# Fitting a helical minibinder to an AcrR family regulator

How does a binder cover a greasy surface that is studded with charges? The site on this target, an AcrR family transcriptional regulator from Microbacteriaceae, mixes leucines, alanines and aromatic rings with several arginines and a glutamate. Burying the nonpolar groups brings the binder close to the charged ones.

Target sequence: MTDTVRPPRQARSRDAWERVLAVGLDLLQTDGYEGLTVGEVCRRAKVSAPSIYARVDGLSGLVLAVYERGMTAVAATEDRRLAASDGTIEDVVGAMAAVFAEHRALLRAVISRAAADPALLTRGAVLSRAVIDRFAAALDSVQPEQALTLMRAVYTECSFRAMYGSTFWSDEDETDEAFVARLIAFARRLADGTAAP

The starting binder has 81 residues and meets the site with two helices.

Starting sequence: SEALDELLEWFKEQSDVFLAVIKVLEDQLAQADPSEREDLKNELNARLFQFVQFVKIFKKAYANLMKEEEEEERRRRRRRR

Predicted starting complex, target first:
């Protein structure tokens, strides 16, 4: 399905719709999929239910619109972080970790739900391939096949941390700084191990 | 179906990555100084555990997609009556 959101007609309506999406995204990040309801969005965004239904088909449509807004924001962060990177393992891997850190609550909600929701897993697979390809292409310091393997492994590590948290691999709570340092060291180890003889 | 085929292809792609990483770590462990061995063993074990969890996630999602397609097919059959 392509686009189920009907665009607002006036500037005031655009502002209200932006509030709906912002509130919906906050609810998803705070309370998960169960917290995102039309009633709670109406209460917090100060909009009527008819104004929401004018743009989307029910709760399912609202959930999809909120999800798409959140993933659009993730993509924008990916673009900014990659544009600022210098193509080294340190910068490109750091950029991917920064994307996950900036969108931690959203990505945890989506990734954790994917195990119970095959449509989200399928959509996530498409998005993950695209972002991995883009980050691998930005990694100038290794051969393209090495870059792809490396960024797939890095993405996987970031995804597991988002899903299971900082204590999944050890009893101590690993700081984001310690995680990024470990991730960069891991990536360098892979680059050395996959280099052509 | 197309959705099932795409999910299986994605699973294969990610599995190949897990196996390549495990192979790299195994080779490095075989050549490691004693001072590096414990850290490399810990990394290898973490990646093996990660792979097992990935397979569990995939199996659950695949089973759920199979159920959803069976229910959609039943709905289509009832509408044709």
């Amino acid at each position: 399905m392509t686009d189920t959101v009907r665009p607002p007609r006036q500037a005031r309506s655009r502002d209200a719709w932006e509030r709906v999406l912002a509130v919906g995204l906050d609810l998803l990040q705070t309370d998960g999929y169960e917290g995102l309801t039309v009633g709670e969005v109406c209460r917090r965004a100060k909009v009527s239910a008819p104004s929401i239904y004018a743009r989307v088909d029910g709760l399912s449509g609202l959930v999809l619109a909120v999800y798409e807004r959140g993933m659009t924001a993730v993509a924008a962060t990916e673009d900014r972080r990659l544009a600022a990177s210098d193509g080294t393992i340190e910068d490109v891997v750091g950029a991917m970790a920064a994307v996950f850190a900036e969108h931690r609550a959203l990505l945890r909600a989506v990734i954790s739900r994917a195990a119970a929701d095959p449509a989200l897993l399928t959509r996530g697979a498409v998005l993950s391939r695209a972002v991995i390809d883009r980050f691998a292409a930005a990694l100038d310091s290794v051969q393209p096949e090495q870059a792809l393997t490396l960024m797939r492994a890095v993405y996987t590590e970031c995804s597991f941390r988002a899903m299971y948290g900082s204590t999944f691999w050890s009893d101590e709570d690993e700081t984001d700084e310690a995680f990024v340092a470990r991730l960069i060291a891991f990536a360098r180890r892979l680059a050395d191990g996959t280099a052509a003889p | 179906s197309e959705a099932l085929d795409e999910l299986l292809e994605w699973f294969k792609e990610q599995s190949d990555v897990f196996l390549a990483v495990i192979k790299v770590l195994e080779d490095q462990l075989a050549q490691a100084d004693p001072s590096e061995r414990e850290d490399l063993k810990n990394e290898l074990n973490a990646r093996l555990f990660q792979f097992v969890q990935f397979v569990k996630i995939f199996k659950k999602a695949y089973a759920n997609l199979m159920k959803e397609e069976e229910e959609e097919e039943r709905r289509r059959r009832r509408r044709r009556r």

All structures and binding outcomes here are computed predictions, with no measurement behind them. Each trial edits the best design so far, called the template, and is compared with it.

## 1. L65F

Is the L65F variant predicted to bind the target more strongly?

Result: No, it appears comparable, and the template stays. Leucine and phenylalanine at this spot on helix 2 both rest against target P118, so the ring finds no new partner.

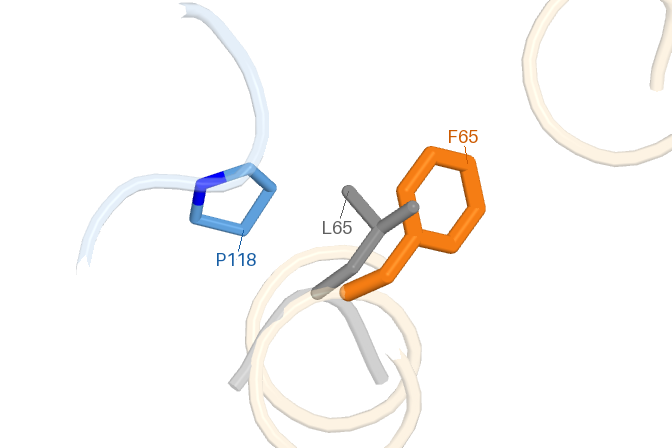
L65F beside target P118, with the old side chain gray, the new one orange and target residues blue. These views use one predicted model apiece and draw its polar contacts as dashes; the text goes by what most predictions agree on, which may be fewer bonds.

## 2. R47Q

True or false: compared with the template, R47Q changes predicted binding very little.

Result: False; predicted binding improves greatly, and R47Q joins the template. On helix 2, arginine makes a salt bridge with target E157 but sits near target R182. Glutamine hydrogen-bonds to E157 and still lies against target F186, probably preserving the fit without the repulsion. Binder Q14 also gains a hydrogen bond to target T156, and binder N64 one to the backbone of target A115.

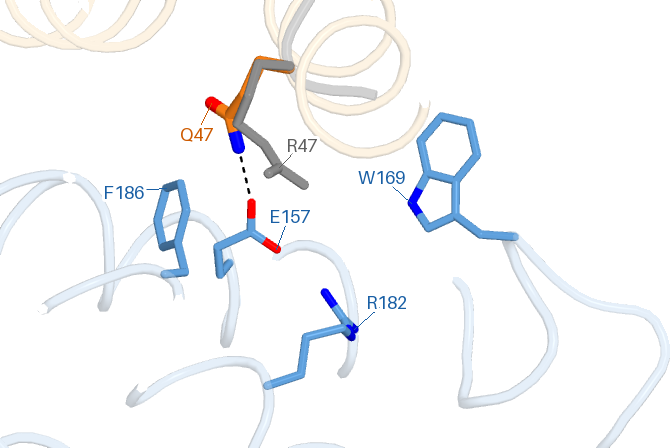
R47Q with target E157, W169, R182 and F186.

## 3. E13I

Could you check whether E13I is expected to give the target a stronger partner than the template?

Result: No, an equivalent one is predicted, so the template stands. Isoleucine on helix 1 gives up salt bridges to target R129 and R152 but touches R152. New bridges, from binder E6 to target R129 and binder E43 to target R189, may compensate.

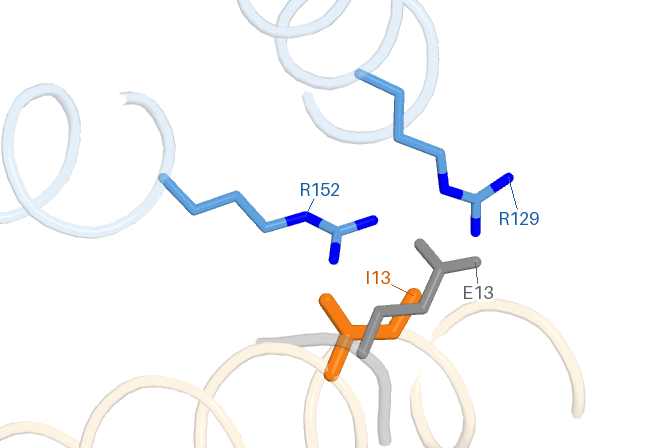
E13I with target R129 and R152.

## 4. E13Q/V24L/A61Q

Does E13Q/V24L/A61Q weaken or strengthen modelled binding?

Result: It greatly weakens modelled binding and is dropped. Binder position 13 loses its salt bridges, a loss tolerated in trial 3. Binder L24 still meets target L190 and G193, and binder Q61 still meets target A115 and L121. Extra bulk at either spot may crowd the interface, though neither edit is isolated.

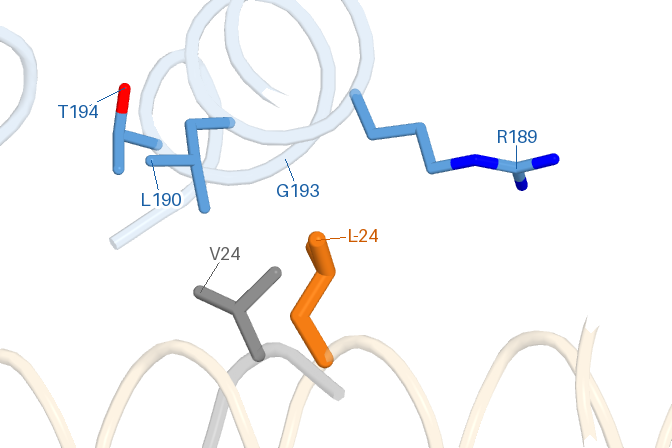
V24L with target R189, L190, G193 and T194.

## 5. E13D

Is the E13D variant predicted to bind more strongly?

Result: No, it appears comparable and is not kept. The shorter aspartate touches target R152 but bridges to neither arginine. Again, these salt bridges look dispensable.

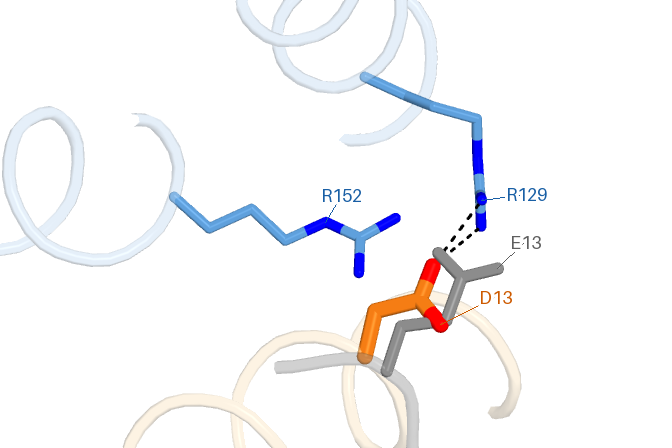
E13D with target R129 and R152.

## 6. Q50D

True or false: Q50D makes little difference to computed binding.

Result: False; computed binding deteriorates sharply, and the template keeps Q50. This glutamine on helix 2 hydrogen-bonds to target E157. Aspartate instead sets one negative charge beside another, against target F160 and W169. Repulsion in a partly buried setting is the likely cost.

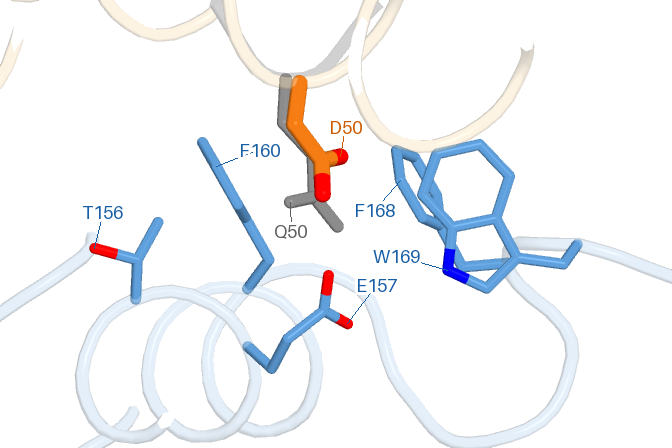
Q50D with target T156, E157, F160, F168 and W169.

## 7. E6P/E43A/K60R

Would you expect E6P/E43A/K60R to give the target a stronger partner?

Result: No, the prediction is an equivalent one, and none of the edits is kept. Binder position 6 only grazes the target before and after, and position 60 stays against target A115. Binder A43 sheds an unfavorable approach to target E157 along with contact to target F186, effects that may cancel.

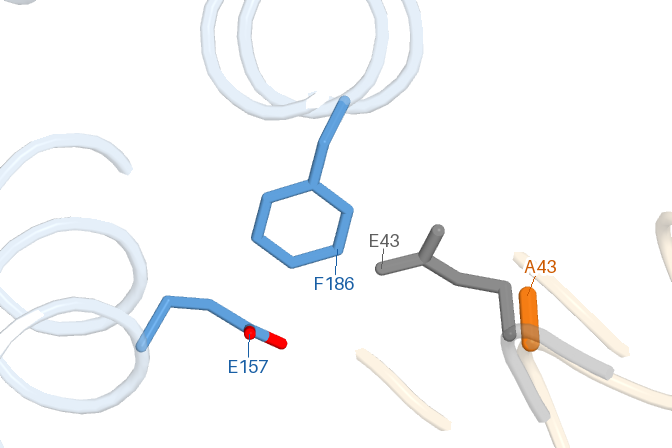
E43A with target E157 and F186.

## 8. V17R

Does V17R weaken or strengthen predicted binding?

Result: It weakens predicted binding, so valine stays. On helix 1, valine nestles against target R152 and A153. Arginine leaves A153 and hydrogen-bonds to target T156, while binder Q14 loses its own bond to that threonine. A long, positive side chain probably fits poorly beside the target's arginine, despite contacts gained elsewhere.

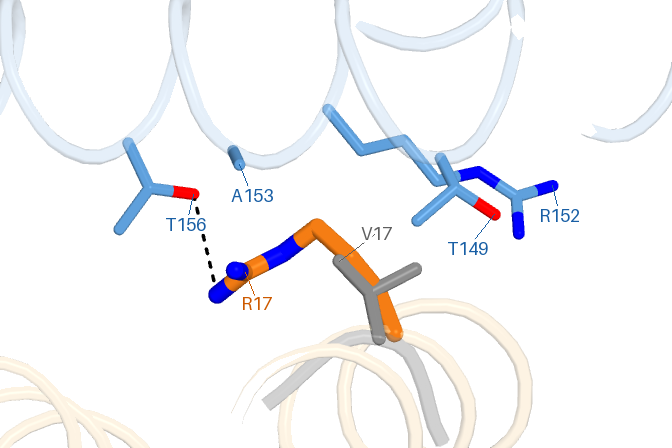
V17R with target T149, R152, A153 and T156.

## 9. Q28R

Is the Q28R variant predicted to bind more strongly?

Result: No, it appears to bind more weakly and is set aside. Glutamine on helix 1 lies along target R189 and hydrogen-bonds to its backbone. Arginine merely brushes target R189 and D192, so losing that anchor is the likely cause.

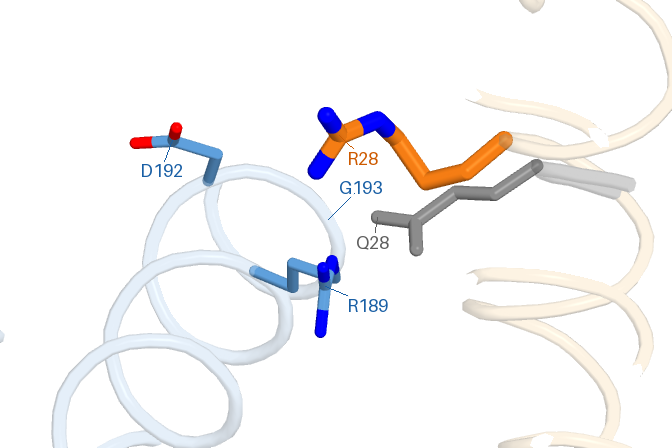
Q28R with target R189, D192 and G193.

## 10. A61G

True or false: A61G leaves modelled binding nearly unchanged.

Result: False; modelled binding improves, and A61G enters the template. Alanine on helix 2 presses on target A115 and L121, which glycine hardly reaches. The contacts do not explain the gain. Removing the methyl group may let the helix settle better, although glycine usually costs helix stability.

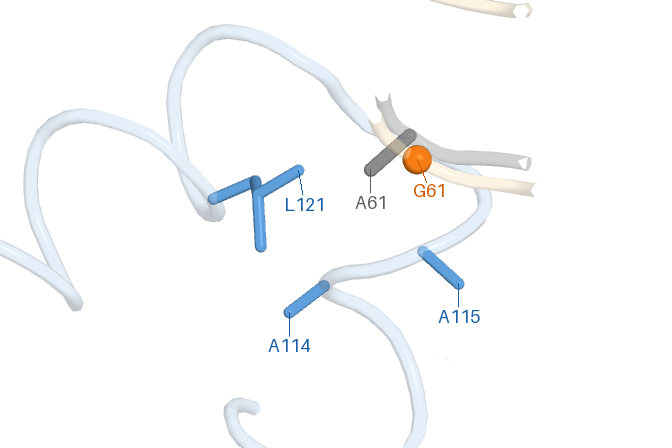
A61G with target A114, A115 and L121.

## 11. Q53P

Can you work out whether Q53P gives the target a stronger predicted partner?

Result: No, a weaker one is predicted, and the template stands. Glutamine leans on target F160, whereas proline only skims target Y164. Binder Q50 also loses its hydrogen bond to target E157. Proline lacks a backbone NH and may distort helix 2.

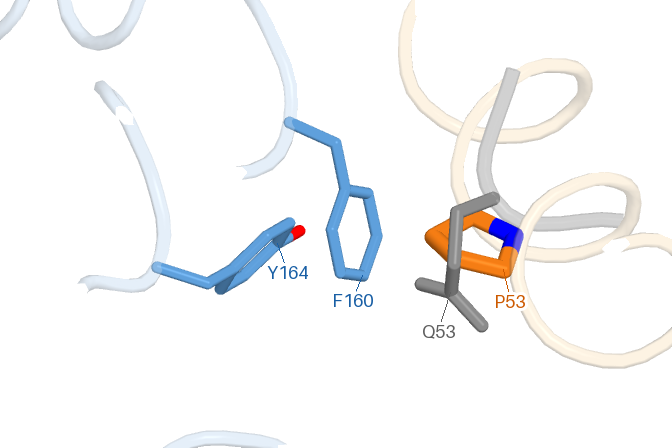
Q53P with target F160 and Y164.

## 12. Q50K

Does Q50K weaken or strengthen computed binding?

Result: It strengthens computed binding and is carried forward. The hydrogen bond to target E157 becomes a salt bridge, while lysine's chain lies against target F160 and W169. This apparently outweighs the nearness of target R182. Together with Q50D, the trial suggests that charge matching with target E157 governs this position.

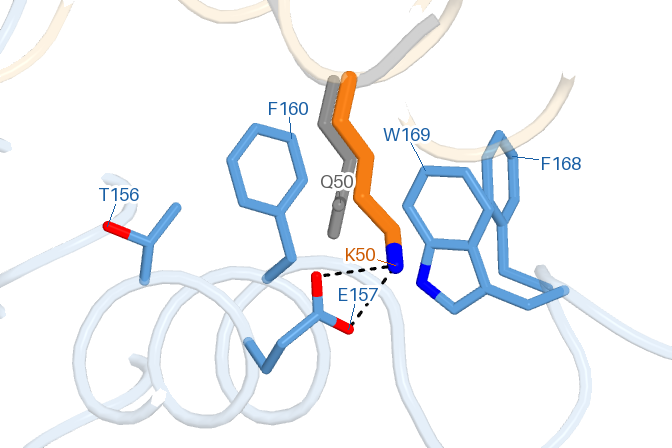
Q50K with target T156, E157, F160, F168 and W169.

## 13. E6I/Q14N/L65V

Is the E6I/Q14N/L65V variant predicted to bind more strongly?

Result: Yes, it appears to, and it becomes the template. Binder position 6 trades a salt bridge with target R129 for nonpolar contact with target T122 and V126. Binder N14 stays against target R152 but lacks the hydrogen bond to target T156, and binder V65 still meets target P118. Binder W10 gains contact with target L121 and loses a hydrogen bond to target S128. Added hydrophobic burial may help, but no single edit can take the credit.

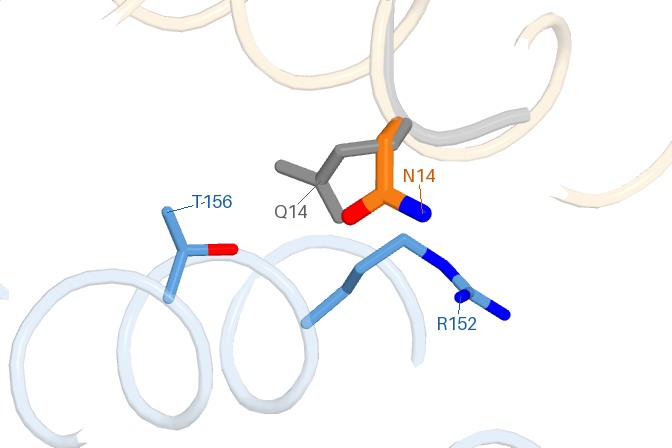
Q14N with target R152 and T156.

## 14. A3M

True or false: compared with the template, A3M changes predicted binding very little.

Result: True; the prediction is about the same, so alanine stays. Near the start of helix 1, alanine scarcely reaches target T122, while methionine contacts both T122 and target P118. Ordering a flexible side chain at the rim may cost as much as it returns.

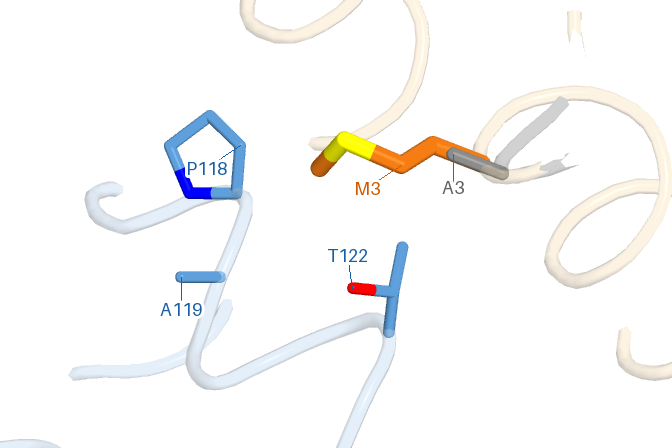
A3M with target P118, A119 and T122.

## 15. N45A/K50Q/G61K

Could you judge whether N45A/K50Q/G61K is expected to give the target a stronger partner?

Result: No, a far weaker one is predicted, and the template stands. Binder position 45 has no lasting target contact either way. K50Q removes the salt bridge to target E157, and G61K puts a long side chain against target L121. Both run against earlier gains and are plausible causes, though their shares cannot be separated. Binder W10, N14 and V65 also lose contacts.

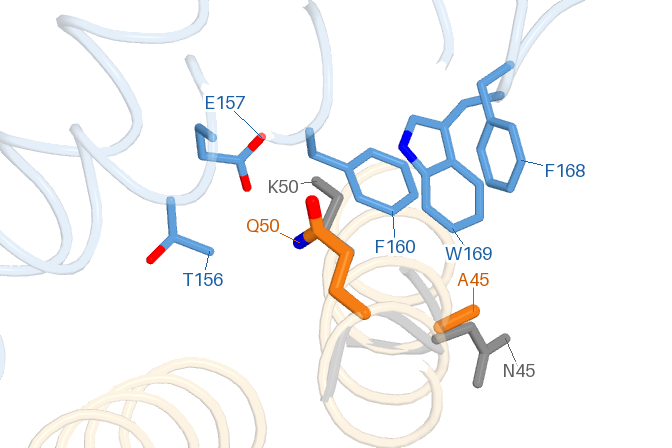
K50Q and N45A with target T156, E157, F160, F168 and W169.

## 16. V17T

Does V17T weaken or strengthen modelled binding?

Result: Neither; modelled binding is steady, and valine remains. Threonine has a similar branched shape and keeps the contacts with target T149, R152 and A153. It adds a hydrogen bond to R152, while binder E13 loses its salt bridge to that residue. Set beside V17R, this suggests that compact shape matters here.

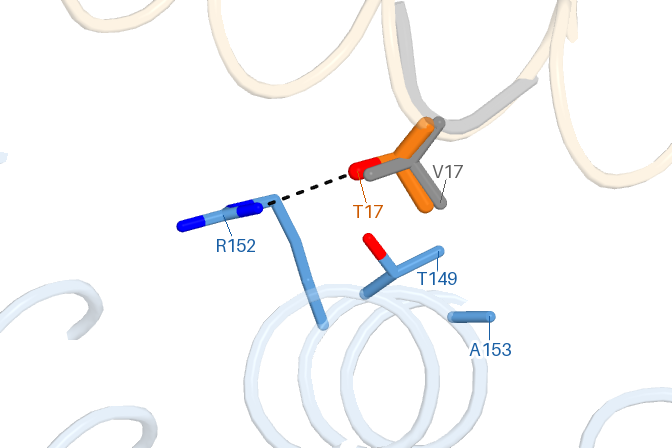
V17T with target T149, R152 and A153.

## 17. Q53E

Is the Q53E variant predicted to bind more strongly?

Result: No, it appears comparable and is not kept. Glutamate preserves the contact with target F160 and adds a hydrogen bond to target Y164. That bond may only repay the cost of drawing a charge out of water.

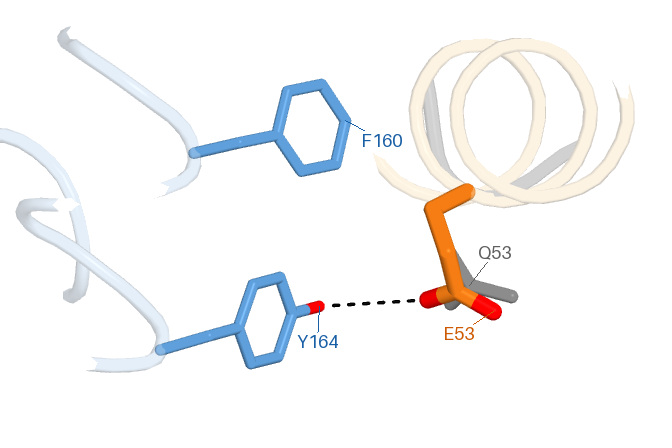
Q53E with target F160 and Y164.

## What this target wants

The best design overall comes from trial 13 and carries E6I/Q14N/R47Q/Q50K/A61G/L65V. It is predicted to bind far better than the start, and its interface is modelled with confidence.

Final sequence: SEALDILLEWFKENSDVFLAVIKVLEDQLAQADPSEREDLKNELNAQLFKFVQFVKIFKKGYANVMKEEEEEERRRRRRRR

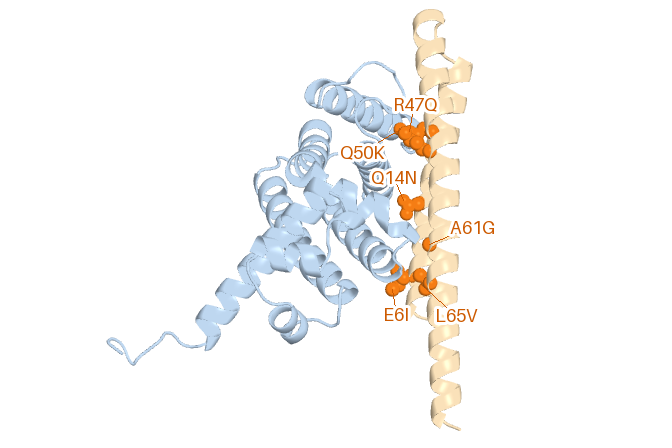
The final complex, with the target pale blue, the binder pale orange and side chains that differ from the start as orange spheres.

The clearest preferences surround target E157. The predictions favor neutral, hydrogen-bonding glutamine over arginine at binder position 47, near target R182. At binder position 50 they favor lysine, which pairs with the glutamate while lying against target F160.

Elsewhere on the binder, they favor glycine at 61, compact valine or threonine at 17, and glutamine at 28 to reach the backbone of target R189. Glutamine and glutamate both serve at 53. Binder I6, N14 and V65 are favored as a group, while position 13 tolerates losing its salt bridges.

Nonpolar contacts run the length of the modelled interface: binder L7 and W10 on target L121, binder F18 on target T156, binder V21 and V24 on target L190, binder A46 and F49 on target W169, and binder I57 on target M163. None is edited alone, so their importance is inferred from the structure.

The predictions argue against aspartate at binder position 50, arginine at 17, 28 or 47, and proline at 53. Long side chains at 61 are suspect too, though they appear only alongside other edits.